# Side-chain swaps in a nanobody against an archaeal oxidoreductase domain

The target was an archaeal protein containing a pyruvate/ketoisovalerate oxidoreductase catalytic domain.

Target sequence: MDVVFVLIYAHLTPLKSKNLPEVVLLSYDIVIGGSGGQGVMSLVELLAECALREGGKVKVMKYKGLAQRGGSIKAFLRIGDVESPIVPLYSADLVVSLELAETLNVMEYVGNRTNVLIAEYRMPSVLNAMGIEKYPENIVDEFLHRGYYLLPAEKDLRENKLPVITLNTYMLGAISVMLHKLISDSTITEVLRGRLKRLLEENMKAYELGKRRMTEIIRS

Starting nanobody, numbered sequentially along the chain: QVQLQESGGGLVQAGGSLRLSCAASGNIFGIFAMGWYRQAPGKERELVAGIFPSGYKEYADSVKGRFTISRDNAKNTVYLQMNSLKPEDTAVYYCAVFRFRASRGSDEVDYWGQGTQVTVSS

The predicted pose of the binder on its target:
Amino acid sequence: MDVVFVLIYAHLTPLKSKNLPEVVLLSYDIVIGGSGGQGVMSLVELLAECALREGGKVKVMKYKGLAQRGGSIKAFLRIGDVESPIVPLYSADLVVSLELAETLNVMEYVGNRTNVLIAEYRMPSVLNAMGIEKYPENIVDEFLHRGYYLLPAEKDLRENKLPVITLNTYMLGAISVMLHKLISDSTITEVLRGRLKRLLEENMKAYELGKRRMTEIIRS
Amino acid sequence: QVQLQESGGGLVQAGGSLRLSCAASGNIFGIFAMGWYRQAPGKERELVAGIFPSGYKEYADSVKGRFTISRDNAKNTVYLQMNSLKPEDTAVYYCAVFRFRASRGSDEVDYWGQGTQVTVSS
Repeated sequence: MDVVFVLIYAHLTPLKSKNLPEVVLLSYDIVIGGSGGQGVMSLVELLAECALREGGKVKVMKYKGLAQRGGSIKAFLRIGDVESPIVPLYSADLVVSLELAETLNVMEYVGNRTNVLIAEYRMPSVLNAMGIEKYPENIVDEFLHRGYYLLPAEKDLRENKLPVITLNTYMLGAISVMLHKLISDSTITEVLRGRLKRLLEENMKAYELGKRRMTEIIRS
Repeated sequence: QVQLQESGGGLVQAGGSLRLSCAASGNIFGIFAMGWYRQAPGKERELVAGIFPSGYKEYADSVKGRFTISRDNAKNTVYLQMNSLKPEDTAVYYCAVFRFRASRGSDEVDYWGQGTQVTVSS
């Protein structure tokens, strides 16, 4: 059976889904945004290590936004067989934001198939604190209307007496629910334990809390 | 491009067993699930079993406990062990490869095999 015969036969068979190979794109594309100091790159690198352990190929890239908020960071993780580390516009499979307003800086990667996870956690910029720019207070309703998932990260960490430095691990818990078919929970927890020397117990609690919260949100 | 080659179909008596294999060309691990669909005459094609990159497995209710999906990553091959076969399992079985997606856009098969006939006689 050569390639031509297989393709012709496949096209003649009624199929439930599209049979055009260009859509495959050969990757699962993740964009993570946030402010400096929130551990955006640490989170991307952790997920990349997990994907490698599952037998995947990865490309990672850090992208500094040109001064919209100072200290804005976004990073790309592509899992699959791709040449470029850059995620195309409107094509991400998953967009994650570690800060509420920073979501605005990664929305350009959101397409029809994109899931969006947002930490409801506010870090007003220096320009906000100086009164030069207003923090965009009314964006929550817009995100909910778009079907984005808002996780009550600030409230959950506070009520469970978890330090704010565990925010990225809390969000990793939410990410793990979205990715459980690609990356097993045991792979994530193994990598976490291997990387964390301090606050391991707090980070594991944050991880489980984010996972539980995301599960509740999906079921509702 | 991904090409899929099924093998292992045939005629078997009720209560018997068959093992289907599907070899895939190309690098499909990391983001692709592999699985089996089947289509009986006059019916729509339905999912039988799927295996995901993390090792997570799904089965149709009608085959749970009788069918087992497995994967050999080194060979780029997925297997379906079919035990305790019933006449109702008679169908063309198609290997399928599909990209994992969140709930939005899930259920789309990206590549189909040509199919292999399984016939279970009474």

All structures and binding outcomes here were computed predictions, and none came from an experiment.

## Round 1: I31Y, F52Y, R101E and A102W

Together, I31Y, F52Y, R101E and A102W ranked far worse than the starting design. In the original nanobody, Ile31 of CDR1 lay against target Leu26 and Ile79, and Phe52 of CDR2 against target Lys181. In CDR3, Arg101 sat beside the like-charged target Arg113, while Ala102 grazed target Asn115 and Met178. Glutamate might have suited Arg113, but the variant could not be placed reliably, and no single swap could be blamed.

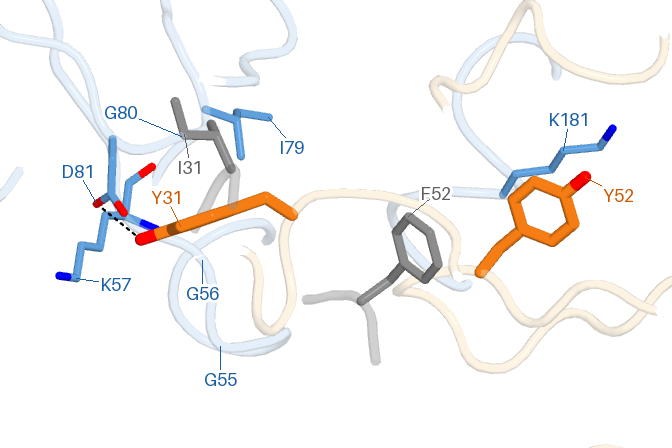
I31Y and F52Y near target Ile79 and Lys181, with old side chains in gray, new ones in orange and target residues in blue. Each close-up shows one of several predicted models, with close polar atoms joined by dashes; the discussion ignores those that don't recur across predictions.

## Round 2: F32R

F32R alone was far inferior by the score. Phe32, in CDR1, had no stable contact with the target, yet with arginine there the model found no convincing pose. The contacts did not explain this, although the ring may have helped shape the loop.

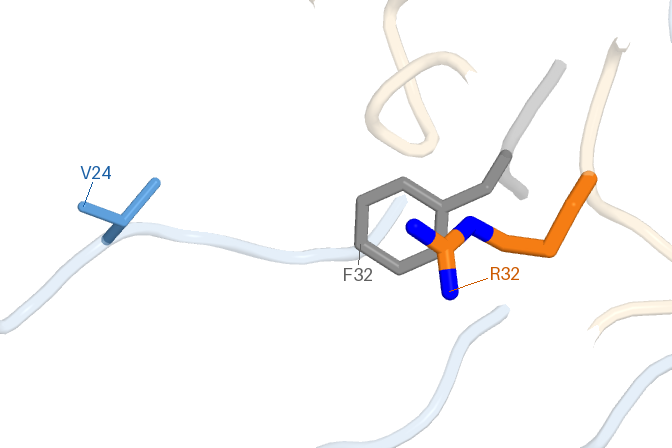
F32R shown with target Val24.

## Round 3: F52E

The CDR2 swap F52E also ranked far worse. Phe52 had rested against target Lys181, and the glutamate variant had no dependable placement. An acid beside a lysine looks attractive, but lysine also has a long hydrocarbon stem, and covering it with a ring may have mattered more than matching its charge.

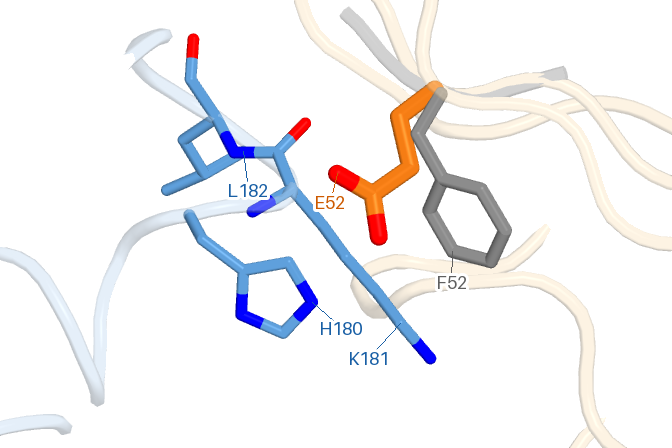
F52E near target His180, Lys181 and Leu182, with the variant laid onto the earlier design's pose.

## Round 4: R104S

R104S left the ranking about the same and was not kept. Arg104, in CDR3, had hydrogen-bonded to the backbone of target Thr114 and Gly147. Serine made no lasting contact and the pose shifted, so those bonds appeared dispensable.

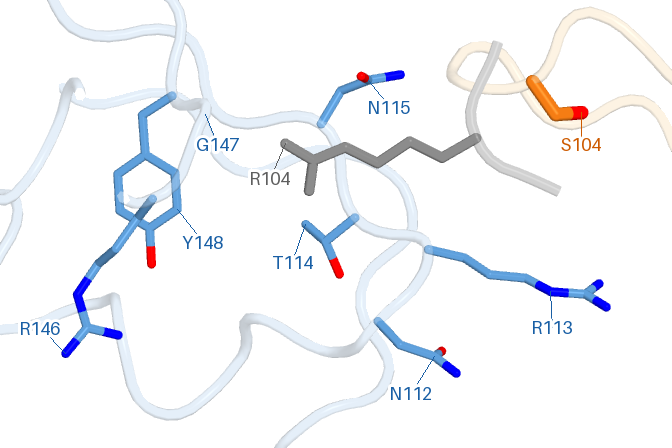
R104S with target Arg113, Thr114, Asn115 and Gly147.

## Round 5: F32Y, F100L, V109E and Y111R

The combination of F32Y, F100L, V109E and Y111R ranked far below the starting design. Of the replaced residues, only Phe100 in CDR3 had been well engaged, against target Tyr28, Leu179, Lys181 and Leu182. Phe32 and Val109 had no consistent contacts, and Tyr111 only brushed target Pro21. The variant's position was too uncertain to trace the loss to any one swap.

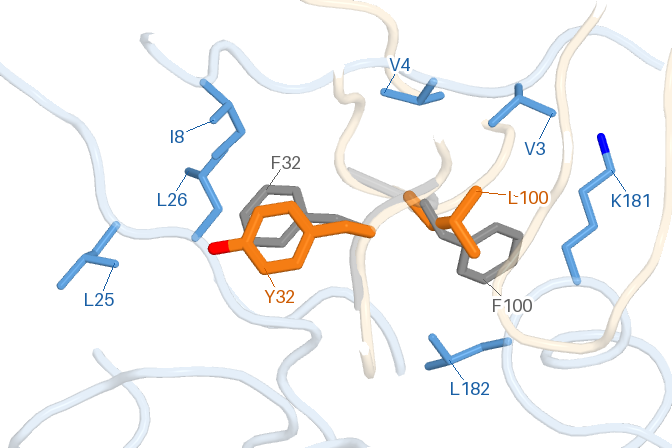
F100L and F32Y near target Leu25, Leu26, Lys181 and Leu182.

## Round 6: G30D, F52L, Y56L and F100W

G30D, F52L, Y56L and F100W together proved far inferior by the score. Gly30 in CDR1 had skimmed target Gly56, Ile79 and Leu182. Tyr56 in CDR2 had lain against target His180 and, like Phe52 and Phe100, against Lys181. Every aromatic side chain touching that lysine thus changed at once, which may have disrupted the fit, but no trustworthy pose emerged to confirm it. The starting design remained the current lead.

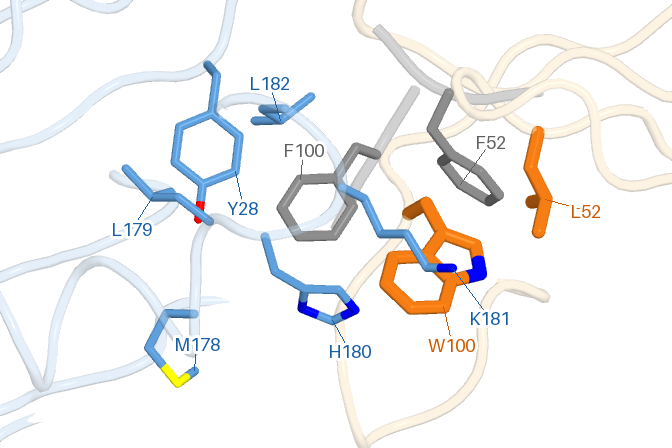
F100W and F52L around target Tyr28, Leu179, Lys181 and Leu182.

## Round 7: A33G, F100P, A102S and S103P

With A33G, F100P, A102S and S103P, the design ranked better and became the current lead. The pose shifted. Pro100 kept the contacts with target Lys181 and Leu182 but gave up Tyr28 and Leu179. Where Ser103 had only grazed target Asn115, Pro103 settled against Tyr149, Met178 and Ile218, a hydrophobic patch suited to its ring. Neither Gly33 in CDR1 nor Ser102 held a steady contact.

The nanobody's Asp107 also gained a salt bridge to target Lys181. The prolines may have stiffened CDR3 in a useful shape, though the gain belonged to the four swaps as a set.

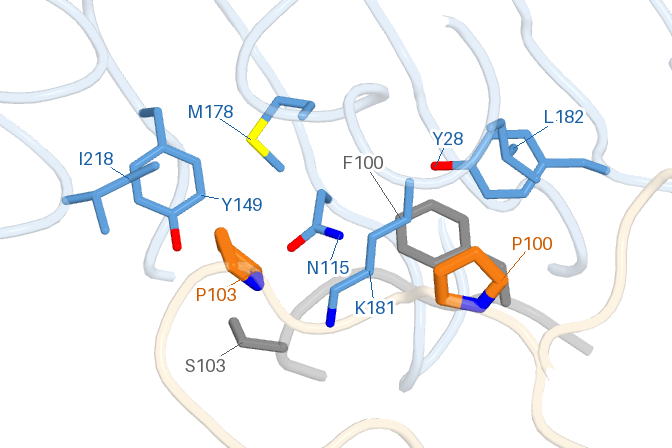
F100P and S103P with target Tyr149, Met178, Lys181, Leu182 and Ile218.

## Round 8: R99K

R99K, in CDR3, was superior by the score and was carried forward. Arg99 had touched target Tyr28 and formed a salt bridge with Asp93, but sat near the positive charge of target Arg113. Lysine kept both favorable contacts, added a hydrogen bond to the backbone of target Ser27 and no longer crowded Arg113.

Elsewhere, the nanobody's Asp110 gained a salt bridge to Arg113, and Ser102 gained a backbone hydrogen bond to target Lys181. The more compact charged tip of lysine probably fitted this spot with less repulsion.

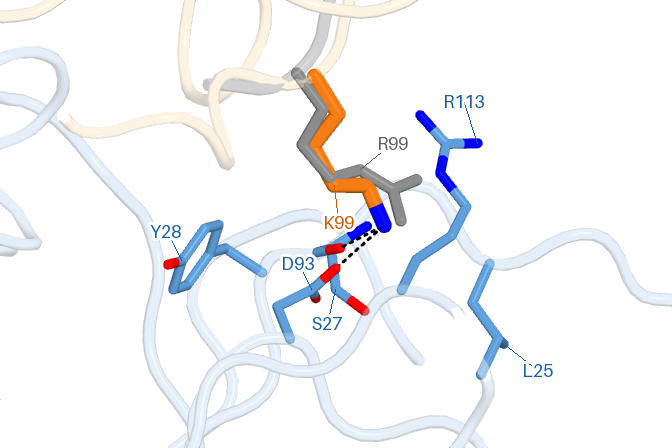
R99K among target Leu25, Ser27, Tyr28, Asp93 and Arg113.

## Round 9: F32R

Tried on the current lead, F32R ranked far worse. Phe32 now lay against target Leu26, which arginine scarcely reached. The pose moved, and although the nanobody's Ile31 picked up target Gly80, both Ile31 and Lys99 lost Tyr28, and Lys99 lost its bond to Ser27. A charged side chain was a poor partner for leucine, but since the swap had also failed in round 2 without that contact, a role in supporting the loop seemed plausible too.

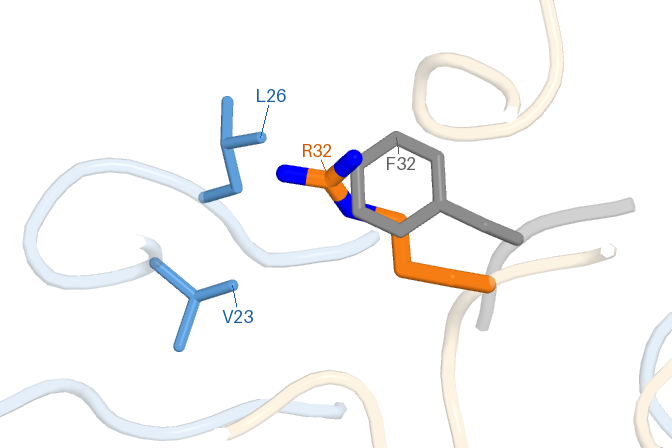
F32R beside target Val23 and Leu26.

## Round 10: F52Y

On its own, F52Y ranked better and joined the current lead. Tyrosine lay against target Lys181 just as phenylalanine had, so the contacts offered no clear reason for the gain. It preserved the ring and added a hydroxyl that may have suited a partly exposed site. The same swap had been part of the poor combination in round 1, on a different background, showing how little a group's result says about each member.

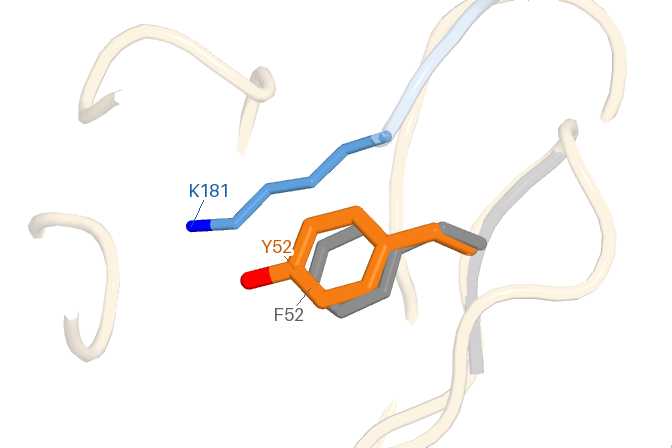
F52Y beside target Lys181.

## Round 11: Y52D

Y52D was far inferior to the current lead by the score. Aspartate made only glancing contact with target Lys181, and nearby Ser54 in CDR2 lost its hydrogen bonds to the backbone of target His180 and Lys181. Ile31 also lost target Tyr28. New contacts from the nanobody's Val2 and Ile28 to target Leu26, and from Glu108 to target Arg113, did not compensate. Both acids had now fared badly at position 52, suggesting that it needed a ring more than a negative charge.

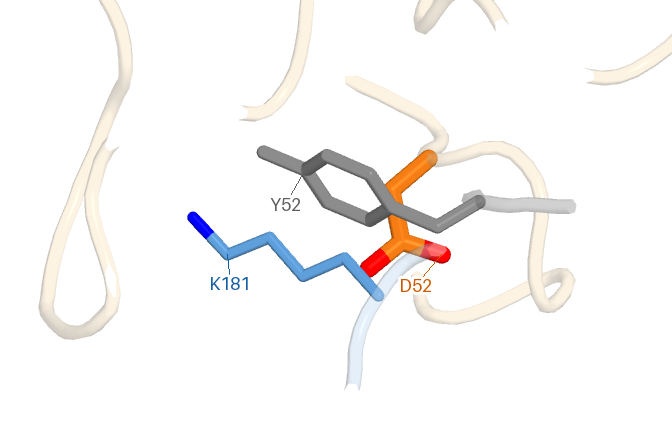
Y52D beside target Lys181.

## Round 12: Y56N

The ranking fell far below the current lead with Y56N. Tyr56 had covered target His180 and Lys181, whereas asparagine offered only a hydrogen bond to the His180 backbone. The nanobody's Ser54 also lost target Ser184, and Lys99 lost target Tyr28. The new bond was apparently no substitute for a broad aromatic face.

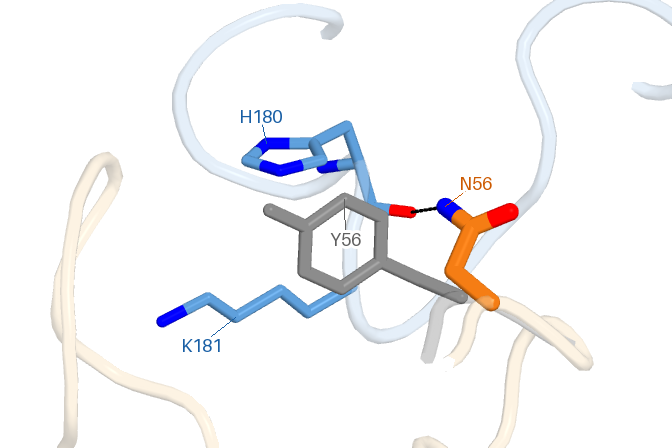
Y56N with target His180 and Lys181.

## Round 13: I28V

I28V made no real difference to the ranking and was dropped. Ile28, in CDR1, had just grazed target Leu26, and the shorter valine had no persistent contact. This peripheral position seemed to contribute little.

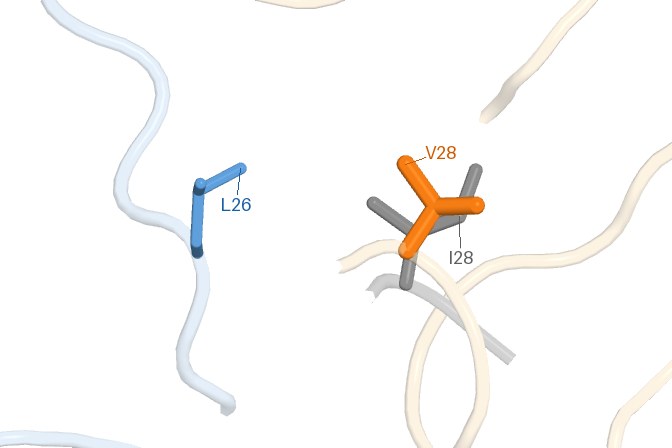
I28V near target Leu26.

## Round 14: P103R

P103R ranked worse, so proline stayed. Pro103 had nestled against target Met178 and Ile218, while arginine only brushed Asn115 and Tyr149. Its CDR3 neighbor Arg104 also lost contact with target Ile218 and Arg219. A long, flexible, charged residue probably suited neither the hydrophobic patch nor the loop shape that reached it.

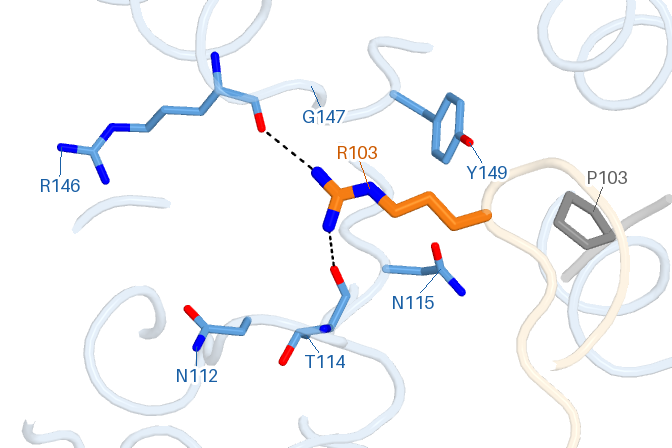
P103R near target Asn115 and Tyr149, with the old binder laid onto the new pose.

## The final design and what the target favors

The best design came from round 10 and carried A33G, F52Y, R99K, F100P, A102S and S103P. It ranked far better than the start, with a confidently predicted interface.

Final nanobody: QVQLQESGGGLVQAGGSLRLSCAASGNIFGIFGMGWYRQAPGKERELVAGIYPSGYKEYADSVKGRFTISRDNAKNTVYLQMNSLKPEDTAVYYCAVFKPRSPRGSDEVDYWGQGTQVTVSS

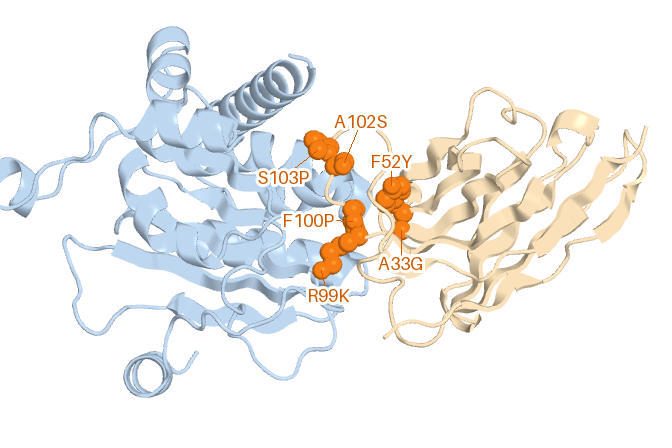
The final complex, with the target in pale blue, the nanobody in pale orange and side chains that differ from the start as orange spheres.

The predictions favored a binder that surrounded target Lys181. That meant aromatic rings at nanobody positions 52 and 56, with tyrosine preferred at 52. Ser54 bonded to the target backbone there, Pro100 lay against Lys181 and Leu182, and Asp107 supplied the opposite charge.

Around that center, the models favored hydrophobic Ile31 and Phe32 against target Leu26, and Pro103 against target Met178 and Ile218. Lysine was preferred to arginine at 99, pairing with target Asp93, while Glu108 and Asp110 paired with target Arg113. Of these, positions 31, 108 and 110 were never tested alone.

The predictions argued against acids at 52, asparagine at 56 and arginine at 32 or 103. Each time a ring at one of those positions was traded on its own for a polar or charged side chain, predicted binding suffered.